Designing an antibody against a Pseudomonas SAM-dependent methyltransferase

How does an antibody grip a surface where carboxylates lie beside greasy side chains? Acidic groups give up water reluctantly and need polar partners, while hydrophobic ones favor close cover. This site on a Pseudomonas SAM-dependent methyltransferase presents both. The structures and outcomes that follow come from a structural model, so they are plausible predictions that no experiment has checked.

Target: MKEEFERALLSKFPEIFEITDDAPDDFLWGIHCGDGWAPLISIMCQQLQLHVETTGGPQIVAKQIKHKMGILRCVFADTDDYSNGVIDTAVGMSFVTCEMCGNKGGLARGSRGWIRVLCDQCRLADPG

Starting antibody Fv: VH: QVQLVQSGAEVKKPGSSVKVSCKASGYTSDKYLIHWVRQAPGQGLEWIGVIRLSGTVSAYNQKFKGRATITADKSTSTAYMELSSLRSEDTAVYYCARRATVGGRTTNALSVWGQGTLVTVSS VL: QIQLTQSPSSLSASVGDRVTITCSASSSVFLLYWYQQKPGKAPKAWIYKTSNLVSGVPSRFSGSGSGTDYTLTISSLQPEDFATYYCQQRFRPFATFGGGTKVEIK

Predicted starting complex, target first:
């Protein structure tokens, strides 16, 4: 994800995104997915933070957010059944959201065999 | 009760190198980052860089790229910071630091500091 | 690369004064940390996650701010509060310190 989009997410949800020094190596370097999923990640985090505030429960903390095998992979600490439902819904939305631009997309196999969720325009522009 | 114990003070000539050690003792894990921070006399704190004791992650302040090398020895829980091509401006106390391992609240604040290593660069 | 500018660089104040220290970032930062340092000693973590006091820090200290502008406030300065205060930001494994604010007795 471009630094500007990652910084915007971190600025809006600083309690969710305190990436601690003991984080996994890949997450220590940040959010590893395309910019097109920034809005759905933002909506997911908004609902997670609202849930924490409404219930007074433990702060939900991001442990991993990346593209994996064509979908959004999310791991959070201190979740419950409600927050897991929010996360699962956001992951489900990633199947129909272009990872590059955020428009309606679908599973596509690039010329190098990599699976992504892309719209037609981004699929034609994707070298991989 | 994690403690960071640093090597002793050093006096160096301009153009030489210095290597400061930082040994973690008590409860230790190779997951934690060891940060290096220096402070010139009468000046503020300056972040140099960081390493994970496993050796899998390191990062540097751009100012020190090319002169600073941060390494770790997992078997001894020791981090090292080497600064080359020393100048008089490199005269400073060099600290290693990390976050706490135990506490009632999780934080990324650097709450565990070594005692500091004075490096004096003079001709 | 993010720069943190602290203001003022030094101040003189009397016991009982209200003291405010600012930390301004060149671009948005997310969670700000504050450190207290006394002469000849290593820094101590003082405030974490913008507004949370480290255990043992007196309640006369407070932190606030968001985006690019953050403050540390001492509501009634005490003799033991004369020190230099540093802000710090974190982004991924990177860190940046502010230049420090020295609080001296008047």

Residues are numbered sequentially along each chain. At the start, the heavy-chain loops face target D21, D22 and D25, the light chain covers the helix bearing target R7 and L10, and both chains reach target L28 and W29.

1. What happens when heavy-chain T107→K in CDR-H3 is paired with light-chain F30→E in CDR-L1? Result: The pair is predicted to bind far worse, and the starting design stays. Heavy-chain T107 only grazes target E18, while light-chain F30 rests on target L10, S11 and P14. The variant cannot be placed reliably, so its contacts are unknown. Bringing a carboxylate to a partly hydrophobic patch on an acidic target may be costly, but either mutation could be responsible.

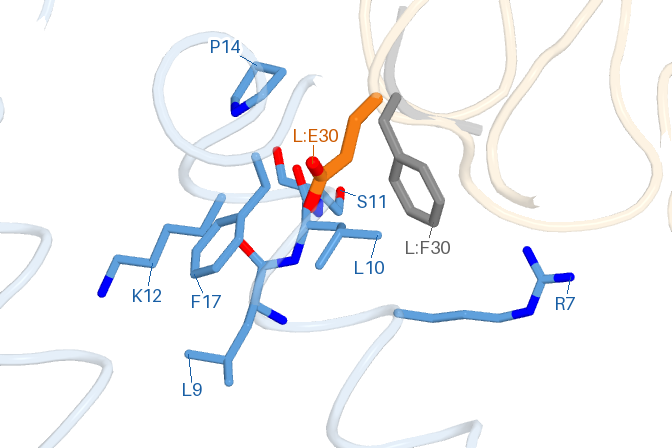
Light-chain F30→E overlaid on the earlier pose, with the old side chain gray, the new one orange and target residues, including L10, S11 and P14, blue. In every panel, a dashed line is a polar contact in that particular model; some don't hold up in repeat predictions, and the text doesn't count them.

2. How does light-chain P93→V in CDR-L3 fare? Result: It is predicted to be beneficial and is carried forward. Proline lies against target L28 and W29. Valine still touches W29 and forms a backbone-to-backbone hydrogen bond with L28, plausibly because it has the amide hydrogen that proline lacks. Heavy-chain A59 also gains contact with target W29, and light-chain R92 with target G30, although heavy-chain H35 loses its hydrogen bond to target D21.

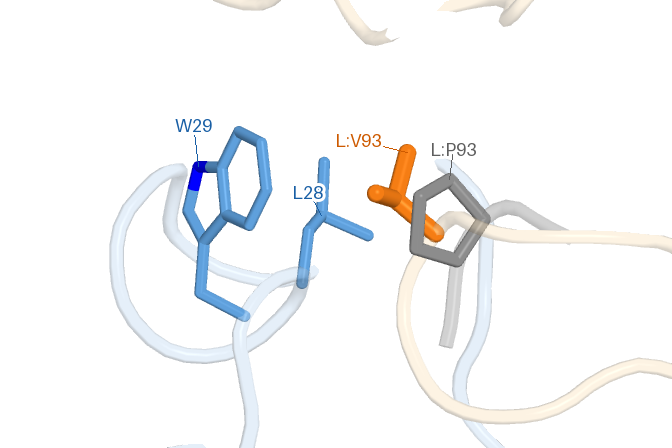
Light-chain P93→V beside target L28 and W29.

3. What about the next position, light-chain F94→R? Result: This step is predicted to be neutral and is not kept. Phenylalanine touches target W29, whereas arginine finds no lasting partner. Meanwhile heavy-chain V102 gains backbone hydrogen bonds with target D21 and D22, which may offset the loss.

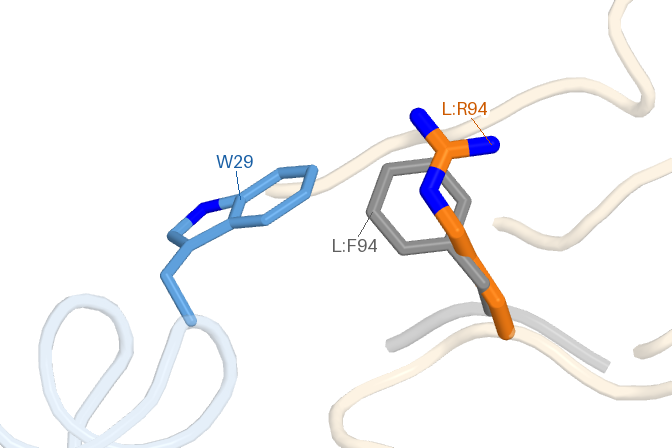
Light-chain F94→R beside target W29.

4. What follows from heavy-chain K31→N in CDR-H1 together with heavy-chain V57→Y in CDR-H2? Result: The pair is inferior by the score to the best design so far and is dropped. Position 31 shifts from target D22 to D21, and tyrosine meets the same target D25, L28 and W29 as valine. Other contacts disappear, including heavy-chain A59 with target W29 and light-chain K49 with target E18. The larger ring may displace its neighbors, though its effect is not isolated.

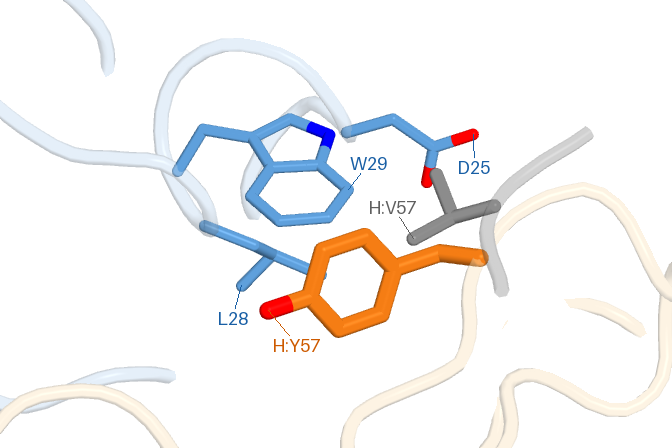
Heavy-chain V57→Y with target D25, L28 and W29.

5. What does heavy-chain R99→Q do in CDR-H3? Result: It is expected to hurt greatly, so arginine stays. Arginine lies against target D21, while glutamine holds no stable contact. Heavy-chain L33 also parts from target L28, and light-chain K49 stops packing against target E18, suggesting a disturbance that spreads across the interface.

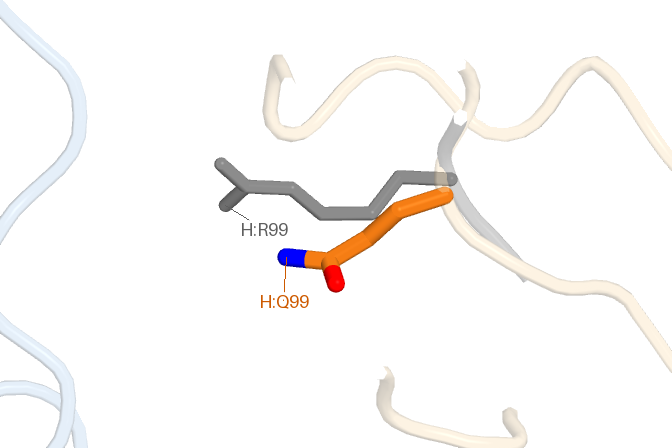
Heavy-chain R99→Q, with the old binder overlaid on the new pose and no target residue near enough to draw.

6. What if light-chain L31→G removes a CDR-L1 side chain? Result: Predicted binding is about the same, and leucine is retained. Its contact with target P14 vanishes, as do a few others, including a backbone hydrogen bond from light-chain S28 to target R7. Leucine apparently contributes little here.

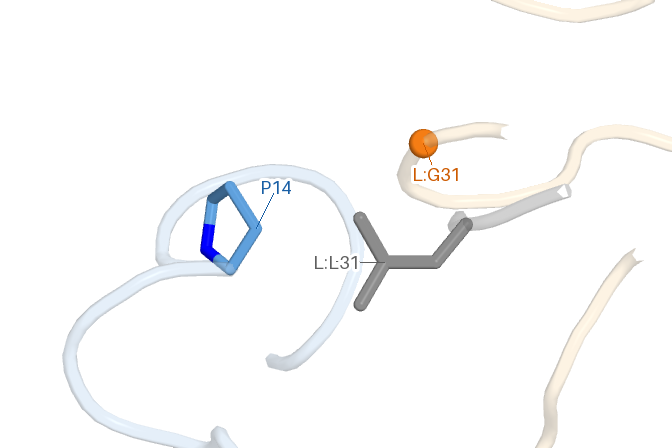
Light-chain L31→G near target P14.

7. Back in CDR-H3, how does heavy-chain R99→P compare? Result: It is level by the score, leaving the best design so far unchanged. Proline touches target D21 as arginine does, and heavy-chain H35 regains its hydrogen bond to that aspartate. Since proline and glutamine are both uncharged, lost charge alone cannot explain step 5. Filling the space beside D21 may matter more.

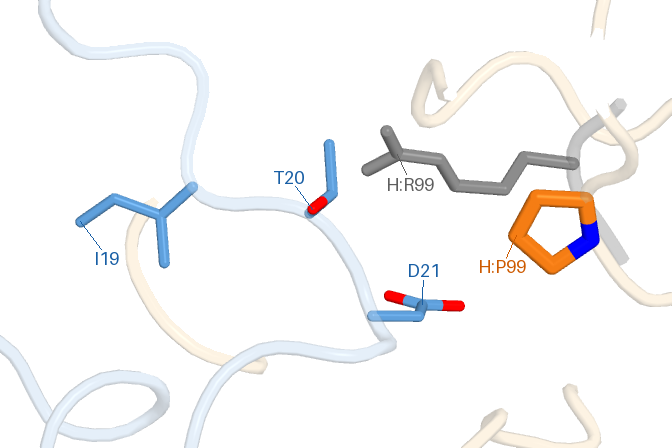
Heavy-chain R99→P with target I19, T20 and D21.

8. What comes of light-chain F30→G in CDR-L1? Result: The variant is predicted to bind better and becomes the best design so far. The ring covers target L10 and S11, which glycine merely brushes. Heavy-chain R105 gains a salt bridge to target D78, while heavy-chain R99 loses its packing against target D21 and light-chain S28 its bond to target R7. The local contacts do not explain the gain; perhaps glycine lets the antibody settle differently.

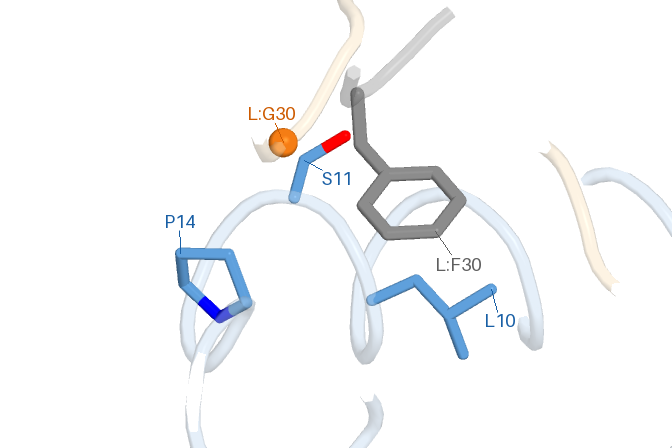
Light-chain F30→G beside target L10, S11 and P14.

9. How does CDR-L3 respond to light-chain V93→Y? Result: The mutation is predicted to be strongly deleterious, and valine remains. Both side chains touch target L28 and W29, but with tyrosine present, heavy-chain V57 and light-chain F94 lose their hold on W29. The bulky ring probably crowds the residues that share this tryptophan.

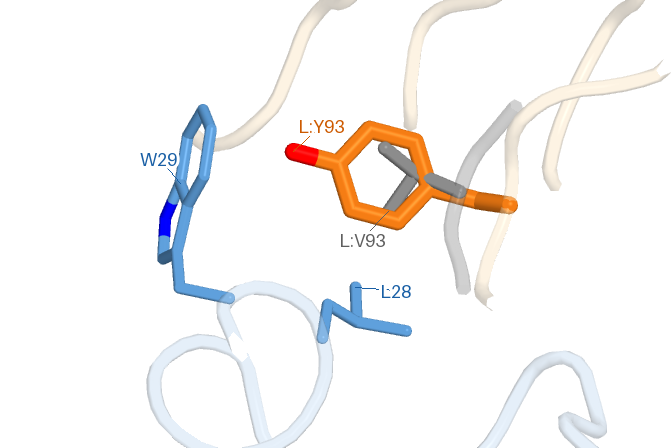
Light-chain V93→Y beside target L28 and W29.

10. And light-chain F91→W, in the same loop? Result: It is predicted to bind worse and is set aside. Phenylalanine spans target E3, R7 and L10 along one helix face, whereas tryptophan misses L10. Heavy-chain R105 also loses target V61 and its salt bridge to target D78. The smaller ring seems to fit this face more closely.

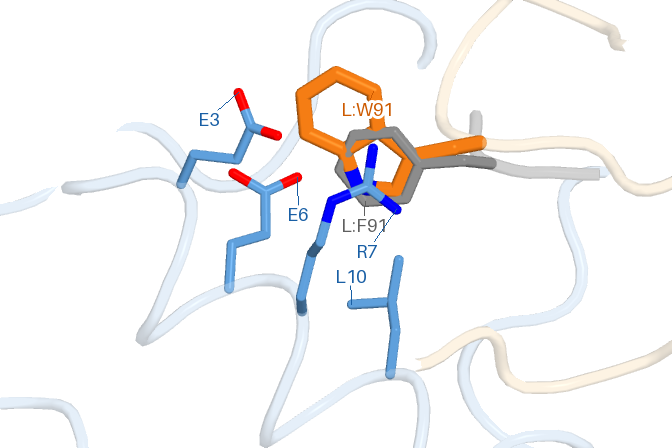
Light-chain F91→W with target E3, E6, R7 and L10.

11. What do light-chain L31→Y in CDR-L1 and light-chain R92→W in CDR-L3 do together? Result: The pair is superior by the score, and both are carried forward. Tyrosine touches target P14 and E18, as leucine does by this stage. At position 92, arginine forms a salt bridge with target E6 and touches target G30. Tryptophan hydrogen-bonds to E6, keeps G30, and adds target L10, F17, I19, F27, W29 and I31. New hydrogen bonds also join light-chain V29 to target S11 and light-chain R90 to the backbone of target I19. An indole plausibly suits this hydrophobic pocket with an acidic edge, offering both a broad ring and a donor, but the gain belongs to the pair.

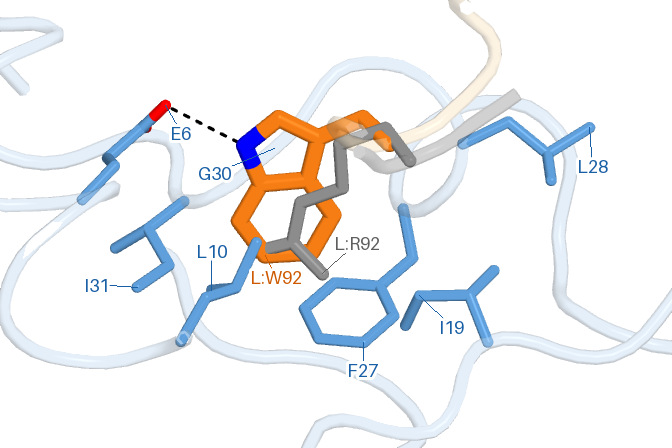
Light-chain R92→W among target residues including E6, L10, I19, F27 and I31.

12. What changes with light-chain Y31→M? Result: This step is expected to hurt, so tyrosine stays. Methionine keeps target P14 but loses target E18, and the bond from light-chain V29 to target S11 disappears. Reaching both P14 and E18 may be what counts, which fits step 6, where the dispensable leucine touches only P14.

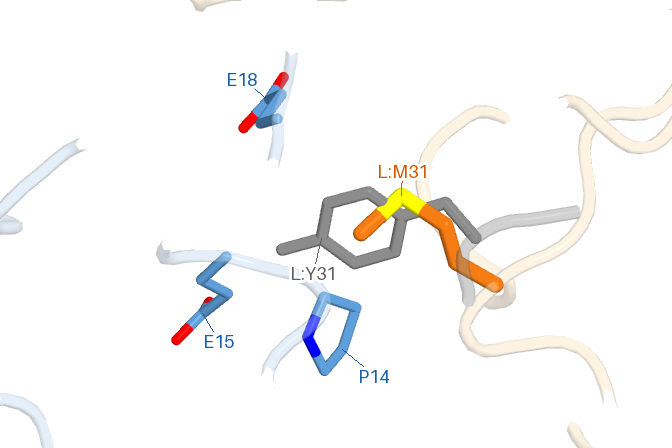
Light-chain Y31→M near target P14, E15 and E18.

13. Where do heavy-chain T56→E in CDR-H2 and heavy-chain V102→I in CDR-H3 lead? Result: Together they are predicted to be deleterious, and neither is kept. Threonine hydrogen-bonds to target D25, whereas glutamate sets a like charge beside it. Isoleucine preserves valine's backbone bonds with target D21 and D22 but no longer packs against D22. Heavy-chain N108 also loses its bond to target I19. Repulsion is a likely contributor, though the two effects cannot be separated.

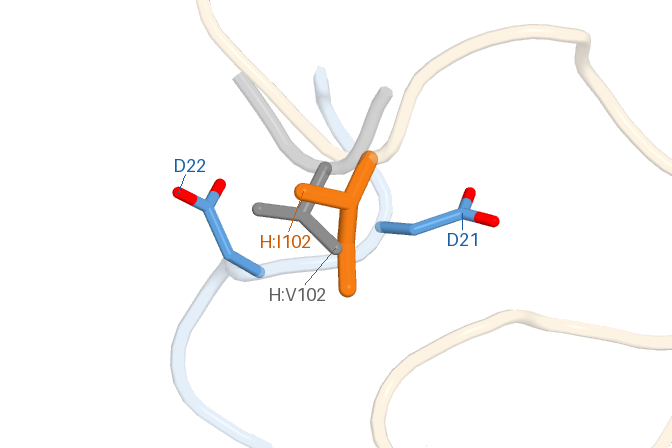
Heavy-chain V102→I beside target D21 and D22.

14. What is the effect of heavy-chain N108→H in CDR-H3 with light-chain G30→Y in CDR-L1? Result: Predicted binding is worse, and both are discarded. Histidine keeps asparagine's hydrogen bond to target E18 but loses the one to the backbone of target I19. Tyrosine covers target L10, S11 and P14, which glycine hardly reaches. Heavy-chain R99 loses its salt bridge to target D21, and heavy-chain V102 its backbone bonds with target D21 and D22. Either mutation may loosen the grip on this acidic loop.

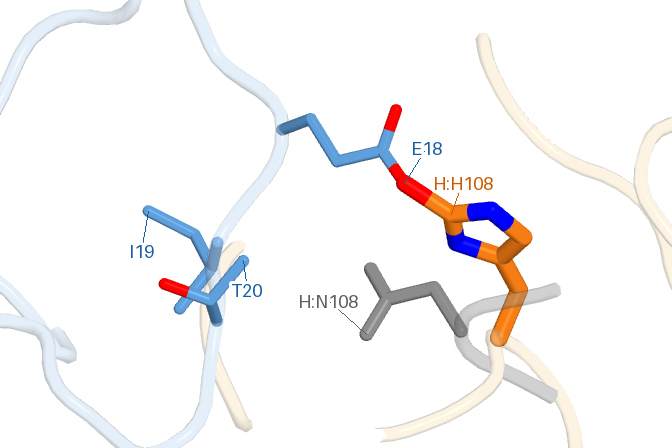
Heavy-chain N108→H with target E18, I19 and T20.

The best design overall comes from step 11. It carries light-chain F30→G, L31→Y, R92→W and P93→V, has a confidently modelled interface, and is predicted to bind far better than the start.

Final antibody Fv: VH: QVQLVQSGAEVKKPGSSVKVSCKASGYTSDKYLIHWVRQAPGQGLEWIGVIRLSGTVSAYNQKFKGRATITADKSTSTAYMELSSLRSEDTAVYYCARRATVGGRTTNALSVWGQGTLVTVSS VL: QIQLTQSPSSLSASVGDRVTITCSASSSVGYLYWYQQKPGKAPKAWIYKTSNLVSGVPSRFSGSGSGTDYTLTISSLQPEDFATYYCQQRFWVFATFGGGTKVEIK

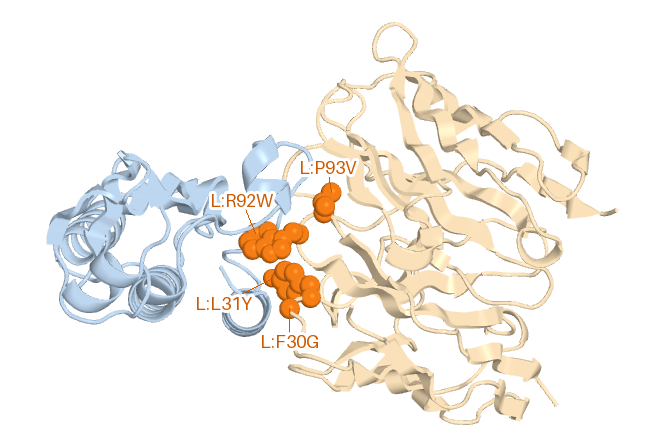
The final complex, with the target pale blue, the antibody pale orange and the side chains that differ from the start as orange spheres.

So what does this target want? On its hydrophobic side, the predictions favor light-chain W92 in the pocket beside target E6, together with light-chain Y31 across target P14 and E18, and light-chain F91 along the helix. They prefer glycine at light-chain 30 and a compact valine at light-chain 93, whose backbone can bond to target L28.

Along the acidic stretch, the favored design supplies polar partners: heavy-chain R52 and T56 for target D25, heavy-chain R99 and the V102 backbone for target D21, and heavy-chain N108 and light-chain K49 for target E18. Proline appears tolerated at heavy-chain 99, but glutamine does not. The predictions argue against extra bulk at light-chain 91 and 93 and, less certainly because those mutations come in pairs, against new carboxylates at heavy-chain 56 and light-chain 30.